# Antibody Fv design against a bacterial DUF2442 protein

The target is a bacterial DUF2442 domain-containing protein, possibly just one domain of it. Its binding site combines hydrophobic helix residues with loops rich in glycine and acidic side chains.

Target sequence: MPKPIAVKPLADFRIWLRYDDGVEGEVDLSDLVGRGVFQAWDDSDVFAAVRLGSHGAVEWGSEIDLCPDALYLRLTGKAPEDLFPTLKSIPADA

Starting Fv: VH: QVQLVQSGAEVKKPGASVKVSCKASGYTFTSYYINWVRQAPRQGLEWMGMILPKNGVTRYAQKFKDRVTMTRDTSTSTVYMELSSLRSEDTAVYYCARRNSFGRGDKGFDYWGQGTLVTVSS VL: DIVMTQTPLSLSVTPGQPASISCRSSESLDDEFIKGNLYWYLHKPGQPPQLLIYLVSNRASGVPDRFSGSGSGTDFTLKISRVEAEDVGVYYCMQDFDQPRTFGGGTKVEIK

Predicted structure:
Amino acid sequence: MPKPIAVKPLADFRIWLRYDDGVEGEVDLSDLVGRGVFQAWDDSDVFAAVRLGSHGAVEWGSEIDLCPDALYLRLTGKAPEDLFPTLKSIPADA
Amino acid sequence: QVQLVQSGAEVKKPGASVKVSCKASGYTFTSYYINWVRQAPRQGLEWMGMILPKNGVTRYAQKFKDRVTMTRDTSTSTVYMELSSLRSEDTAVYYCARRNSFGRGDKGFDYWGQGTLVTVSS
Amino acid sequence: DIVMTQTPLSLSVTPGQPASISCRSSESLDDEFIKGNLYWYLHKPGQPPQLLIYLVSNRASGVPDRFSGSGSGTDFTLKISRVEAEDVGVYYCMQDFDQPRTFGGGTKVEIK
């Protein structure tokens, strides 16, 4: 399973990610803005504070995190079947 | 104690505007959204929009986008909702409601103002 | 807009009996990053609405444990294990999955 090793905030609700398999690039998260807990991103200081958590989650503070496998699929355009033959692409916690 | 206190009832004619205030106390005003929800007589609850007082960012329901303006005054910890071009169907009780924005997690609209009756009559 | 449909429109319940309220959304409220964005509010006569349940199943502060929420996808339920006189009012589900936030049409609960 590829794991994220770096993250940076970018303009326009995008983030840059690098994974331990060498995959890296930009992920557009603008479709989440204003939805549910992602309302917190209306504060640009919150969005800018993105970091990797102790479990490899991509986090904004203690209450917002995104599954790194879901971000990998979005980054690469792959389907869950392409990455996880056992279909464990969606963690229960998010 | 978290408290949201709204301005008093208003009677308006069609075509006029109304500006309802919502004064917050008992918490860090700039850290929480204020949402506006209304209820017309014998109708359900309807979300109108929200404002983040820290930076003034607003989001409005499409239905109200052209007629509603939400502003804040951080020096008085007050949010304002102005609805213009009033129609009889805008007769409703208007509520402000606090929304946790970050930190302790989003728990929906946890504190509500007492409501402001706006009556639009011809 | 996501349409939230509540059933029944009203309940008349003998005190101490259970009640169950269904809320169905026109679209799934779960996707790759957003899950369980369903809330329940109670609007008692003469009072502002109050939050009962957040994120499908979490009781708000001060809400008795006789209230419970459940569901996923498009189908959600609020249950009251034993209805009391103080529970009278109109119950609303709300989705926060997408803008605009939308409420169900409400379910009026009365004591018979």

All structures and outcomes here are computed predictions, untested by experiment. Numbering runs sequentially along each chain. Binder residues are marked VH or VL, and unmarked residues belong to the target. Each mutant is built on and compared with the incumbent, the best design so far.

## Around target Gly34 and Gln39

The first mutant is VH Tyr33Gln + VL Arg101Tyr. The original tyrosine lies against target Gln39 and Asp42 and hydrogen-bonds to both, while the arginine bonds to Gln39 and the Gly34 backbone. The pair is superior by the score and becomes the incumbent. VH Gln33 keeps a bond to the Gln39 backbone, and VL Tyr101 keeps the one to Gly34. Contacts thin out overall, so they do not explain the gain.

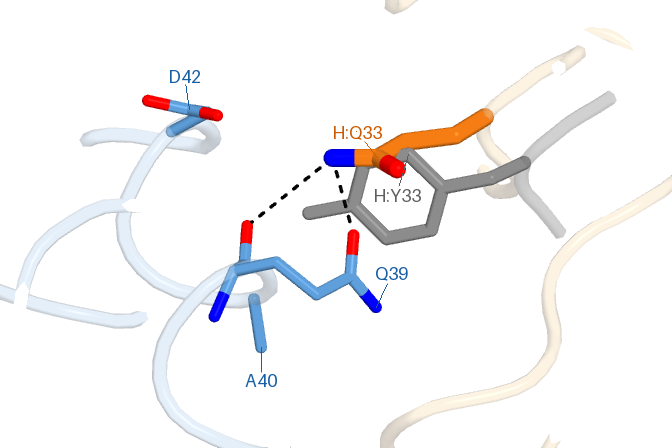
VH Tyr33Gln beside target Gln39, Ala40 and Asp42, with the old side chain gray, the new one orange and the target blue. The close-ups each come from a single predicted structure, whose polar contacts are dashed; a bond that most other predictions lack is treated as absent in the text.

VL Gln99Leu replaces a glutamine that rests on target Gly34 and bonds to its backbone. The swap is expected to enhance affinity and is kept. Leucine only grazes Val33 and Gly34. Elsewhere, VH Arg99 gains a hydrogen bond to Gln39 and the VH Gly103 backbone gains one to Glu63, while VL Glu32 loses its salt bridge to Arg74. The benefit may therefore be indirect.

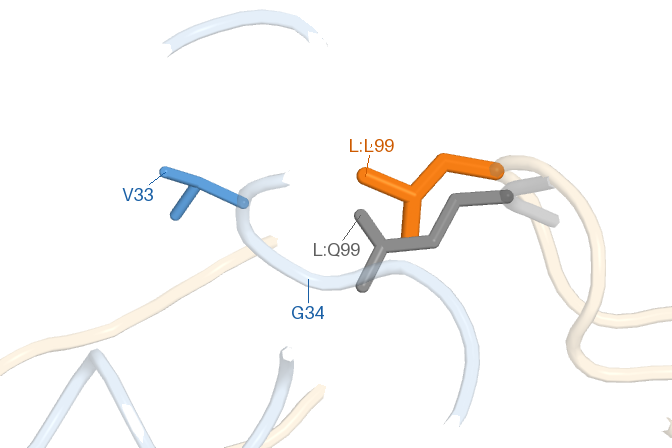
VL Gln99Leu beside target Val33 and Gly34.

## The hydrophobic patch at target Leu32 and Phe38

VL Ile34Val shortens a CDR-L1 side chain that nestles against target Leu32, Arg35 and Phe38. By the model, this mutant is less likely to bind, and isoleucine stays. Valine still meets Arg35 and Phe38 but no longer reaches Leu32, suggesting that the extra carbon fills useful hydrophobic space.

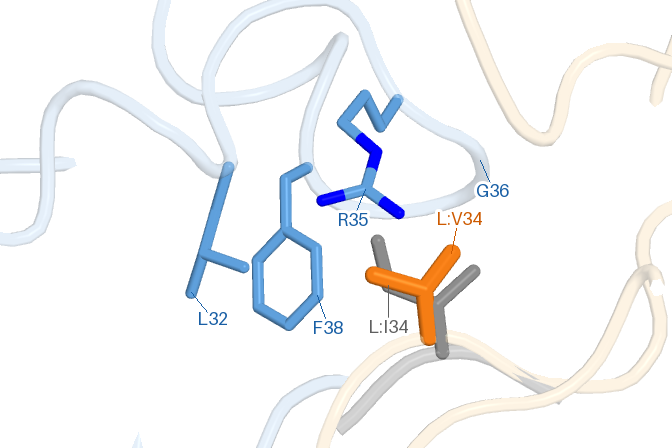
VL Ile34Val among target Leu32, Arg35, Gly36 and Phe38.

## The acidic stretch from target Asp42 to Asp45

VH Val57Lys + VH Arg104Asp changes a valine touching target Asp42 and an arginine that just brushes Glu63. The combination is more likely to bind, by the model, and both swaps carry forward. VH Lys57 lies against Asp42, while VH Asp104 has no lasting target contact. VH Gln33 gains a bond to Asp42 and the VL Glu32 bridge to Arg74 returns, though VH Arg99 loses its bond to Gln39. Lysine plausibly suits these acidic surroundings, but neither swap is tested alone.

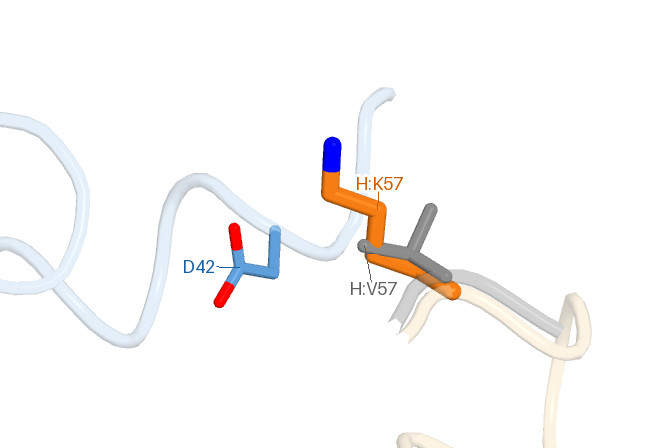
VH Val57Lys next to target Asp42.

VH Lys54Arg alters a CDR-H2 lysine that presses against target Asp43 and forms salt bridges with both Asp43 and Asp45. It is inferior by the score and is dropped. Arginine retains only the Asp43 bridge, so positive charge alone seems insufficient: lysine probably fits better between the two carboxylates.

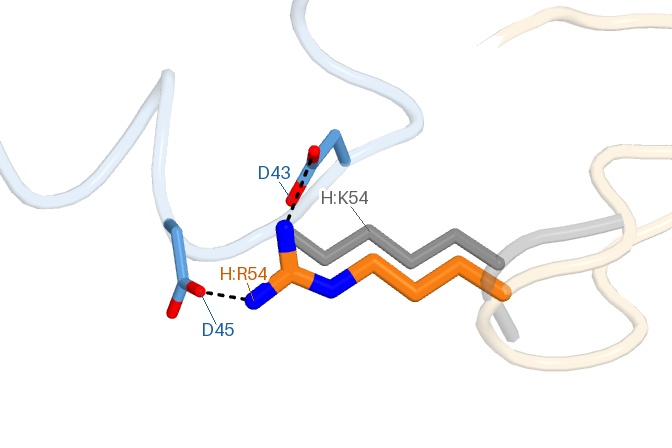
VH Lys54Arg with target Asp43 and Asp45.

VH Lys54Tyr puts an aromatic ring in place of that same bridging lysine. This is expected to reduce affinity greatly, and the incumbent stands. The model finds no reliable binding pose, so new contacts cannot be read. A neutral ring cannot form either salt bridge, which may be why it fares worse than arginine.

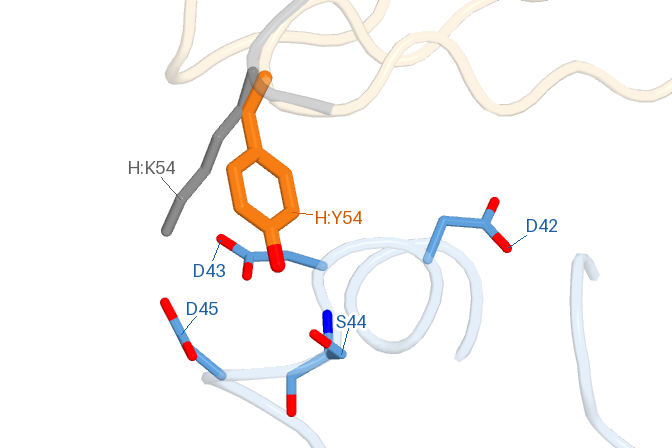
VH Lys54Tyr laid onto the earlier design's pose, near target Asp42, Asp43, Ser44 and Asp45.

## Where VH and VL meet over target Gln39

VH Gln33Tyr + VL Tyr101Arg returns two positions to their starting residues. In the incumbent, the glutamine bonds to target Asp42 and the Gln39 backbone, while the tyrosine touches and bonds to both Gly34 and Gln39. The mutant is far inferior by the score and is set aside. VH Tyr33 contacts Gln39 and Asp42 without the backbone bond, and VL Arg101 keeps only a bond to Gln39. CDR-L1 also loses contact with Leu32 and some packing against Arg74, hinting at a poorer overall fit.

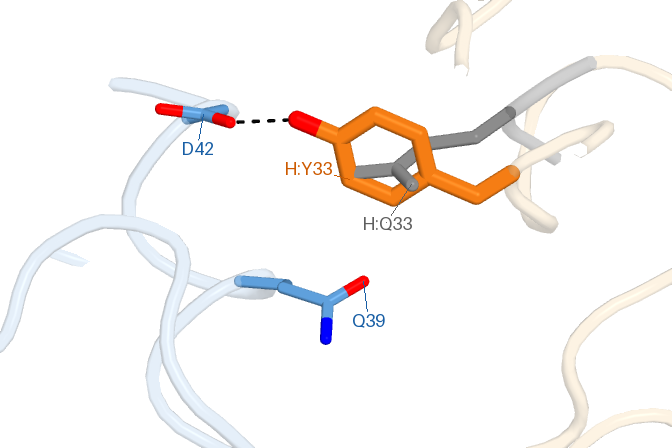
VH Gln33Tyr beside target Gln39 and Asp42.

VL Tyr101Arg alone tests the tyrosine spanning target Gly34 and Gln39. The model rates it much less likely to bind, so tyrosine remains. Arginine again bonds only to Gln39, and VH Gln33 trades its earlier bonds for one to the Gln39 side chain. This isolates VL Tyr101 as important in the incumbent, probably because it supplies both a ring for packing and a hydroxyl for bonding.

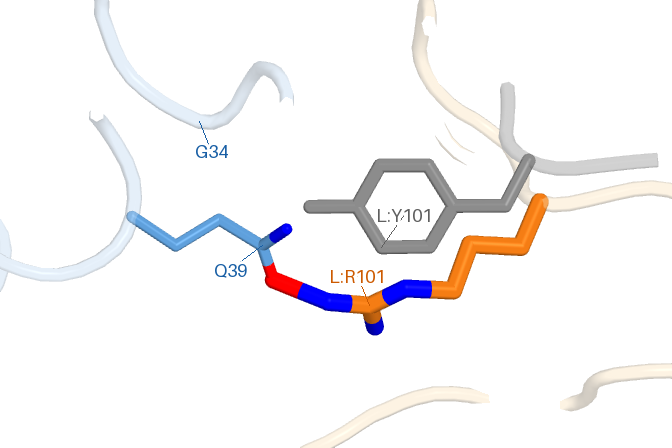
VL Tyr101Arg beside target Gly34 and Gln39.

## The aromatic contacts of CDR-L1 and CDR-H3

In VH Asn55Lys + VL Phe33Met, the outgoing asparagine bonds to the target Asp42 backbone, and the phenylalanine sits among Leu32, Phe38, Leu66, Ala70, Leu71 and Arg74. The pair is expected to reduce affinity sharply and is not kept. No trustworthy pose emerges. Flexible methionine may fill the pocket less well than a ring, and lysine may forfeit the backbone bond, but their effects cannot be separated.

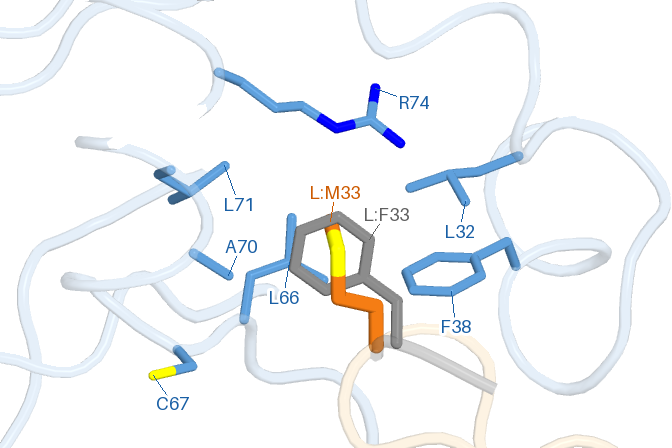
VL Phe33Met among target Leu32, Phe38, Leu66, Ala70, Leu71 and Arg74.

VH Lys54Asn + VH Phe102His replaces the lysine bridging target Asp43 and Asp45, along with a ring that contacts Ala40, Val46, Trp60, Glu63 and Ile64. The result is far inferior by the score, leaving the incumbent in place. Its pose is uncertain. Lost charge, a more polar ring on a largely hydrophobic surface, or both could be responsible.

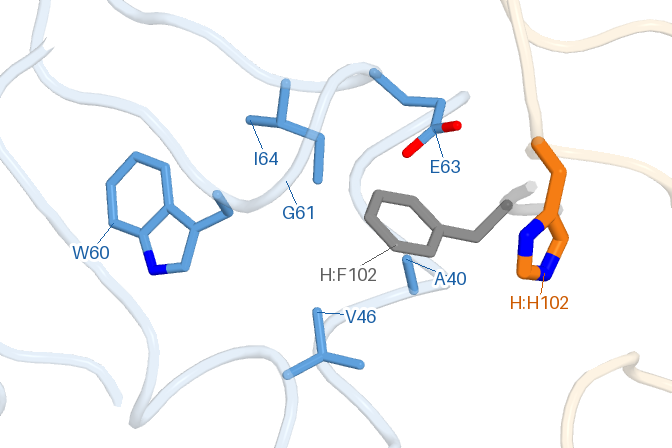
VH Phe102His among target Ala40, Val46, Trp60, Glu63 and Ile64.

## The polar centre at target Gly36 and Gln39

VH Arg99Lys changes a CDR-H3 arginine in only faint contact with target Gly36 and Gln39. By the model, binding becomes much less likely, and arginine is retained. Lysine settles against Gln39, but the salt bridge from VH Lys107 to Glu63 disappears. Arginine may help organize the loop, since its direct contacts hardly account for so large an effect.

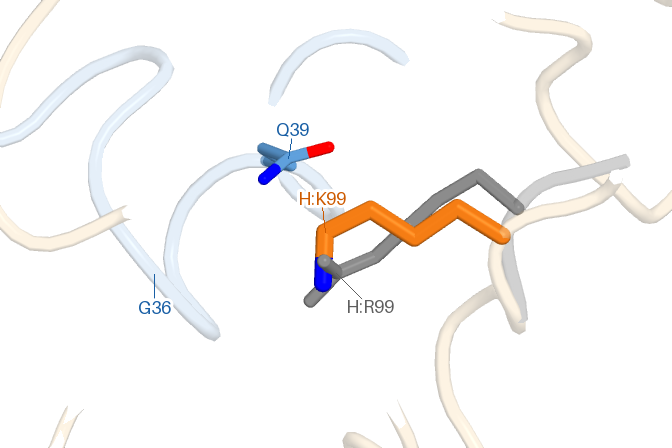
VH Arg99Lys near target Gly36 and Gln39.

VL Asp96Ile replaces an aspartate that hydrogen-bonds to target Gln39 and, backbone to backbone, to Gly36. The swap is expected to reduce affinity substantially and is discarded. The backbone bond survives, but isoleucine's side chain cannot bond to Gln39. VH Phe102 also loses Ala40 and Trp60, and VH Lys107 loses Glu63, suggesting that the disturbance spreads into CDR-H3.

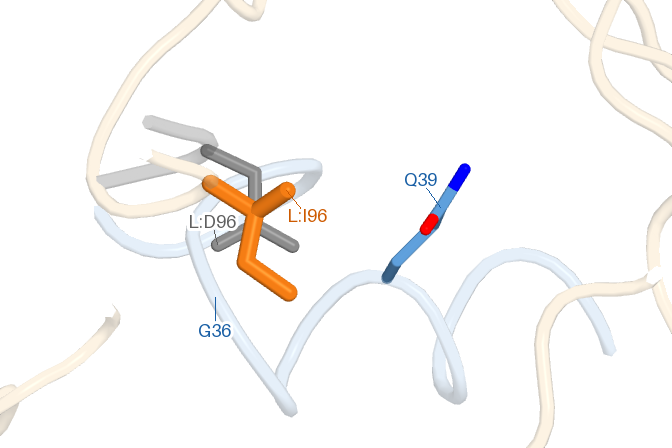
VL Asp96Ile near target Gly36 and Gln39.

VH Gln33Ala trims the glutamine bonded to target Asp42 and the Gln39 backbone. It proves inferior by the score, so glutamine stays. Alanine scarcely reaches Gln39, which also loses its bond to VL Asp96 and its packing with VL Tyr101. The VH glutamine appears to support a polar network shared by both chains.

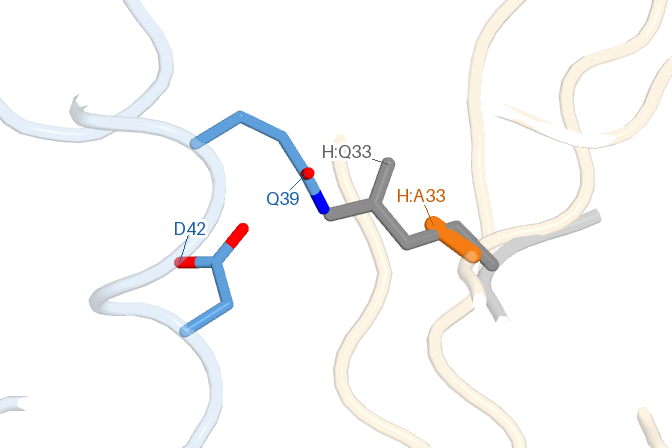
VH Gln33Ala beside target Gln39 and Asp42.

VL Asn37Pro changes a CDR-L1 residue that lightly skims target Gly36 and Val37. This mutant is more likely to bind, by the model, and becomes the incumbent. Proline makes no persistent target contact, and VL Asp31 loses its salt bridge to Arg35. The contacts do not explain the improvement, though proline might stiffen the loop in a useful shape.

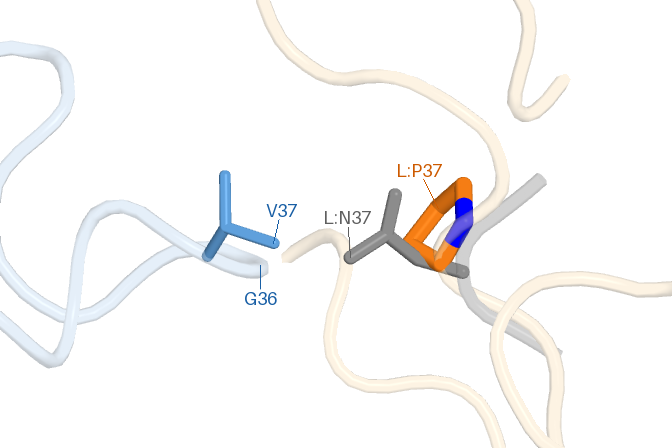
VL Asn37Pro near target Gly36 and Val37.

## The surface around target Ala40

VH Arg59Ile + VH Phe102Ser exchanges an arginine salt-bridged to target Asp42 and the ring now lying on Ala40, Val46, Trp60, Gly61 and Ile64. It is far inferior by the score and is not carried forward. The model cannot place this Fv with confidence. Isoleucine lacks the charge and serine the hydrophobic bulk, so either swap could contribute.

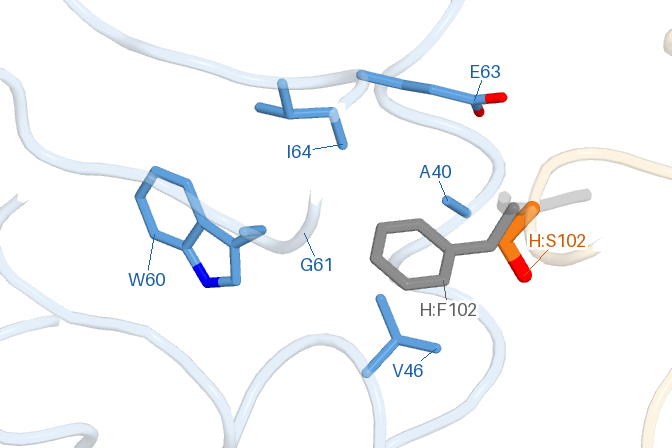
VH Phe102Ser among target Ala40, Val46, Trp60, Gly61 and Ile64.

VH Ser101Thr adds a methyl group to a serine touching target Ala40. The mutant is about level by the score, and the incumbent is unchanged. Threonine contacts Gln39 as well as Ala40, so there seems to be room for the methyl but little to gain from it.

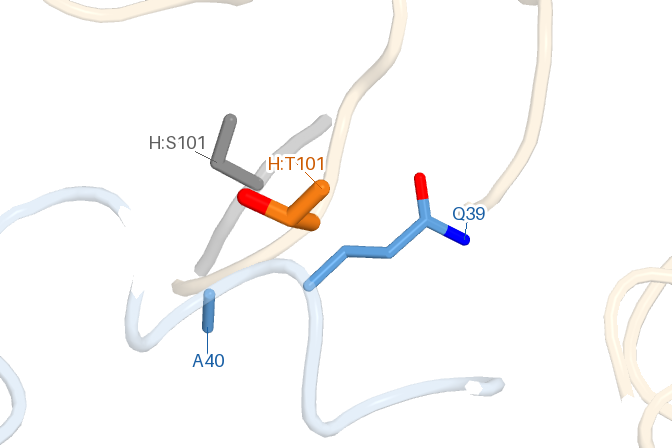
VH Ser101Thr beside target Gln39 and Ala40.

## The whole interface

The best design carries VH Tyr33Gln + Val57Lys + Arg104Asp and VL Asn37Pro + Gln99Leu + Arg101Tyr. It is far superior to the starting Fv by the score, and its interface is predicted with confidence.

Final Fv: VH: QVQLVQSGAEVKKPGASVKVSCKASGYTFTSYQINWVRQAPRQGLEWMGMILPKNGKTRYAQKFKDRVTMTRDTSTSTVYMELSSLRSEDTAVYYCARRNSFGDGDKGFDYWGQGTLVTVSS VL: DIVMTQTPLSLSVTPGQPASISCRSSESLDDEFIKGPLYWYLHKPGQPPQLLIYLVSNRASGVPDRFSGSGSGTDFTLKISRVEAEDVGVYYCMQDFDLPYTFGGGTKVEIK

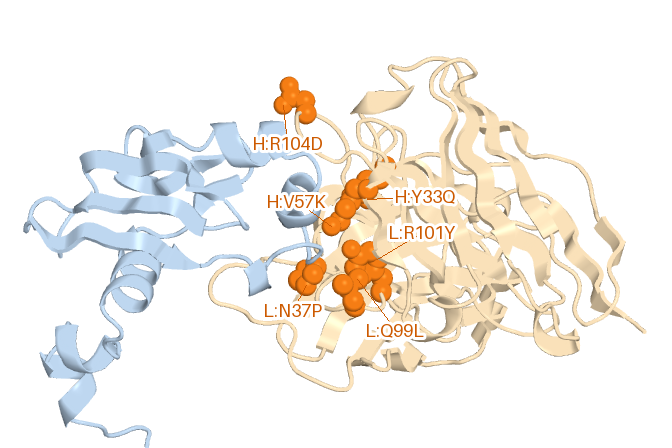
The final complex, with the target pale blue, the binder pale orange and side chains that differ from the start as orange spheres.

At the centre of the site, the predictions favor hydrogen-bonding side chains around target Gln39: VL Tyr101, VL Asp96 and VH Gln33, with arginine rather than lysine at VH 99. Along the acidic stretch they favor positive charge, most clearly VH Lys54 between Asp43 and Asp45, while VH Lys57 and VH Arg59 face Asp42.

The hydrophobic patches are best served by VL Ile34 and apparently by VL Phe33 and VH Phe102, although those rings are changed only in double mutants. At the edges, the model prefers VL Leu99 and VL Pro37 despite their minimal contact, and accepts serine or threonine at VH 101.

The predictions argue against shrinking the hydrophobic contacts, replacing Gln39's polar partners with aliphatic residues, and treating lysine and arginine as interchangeable.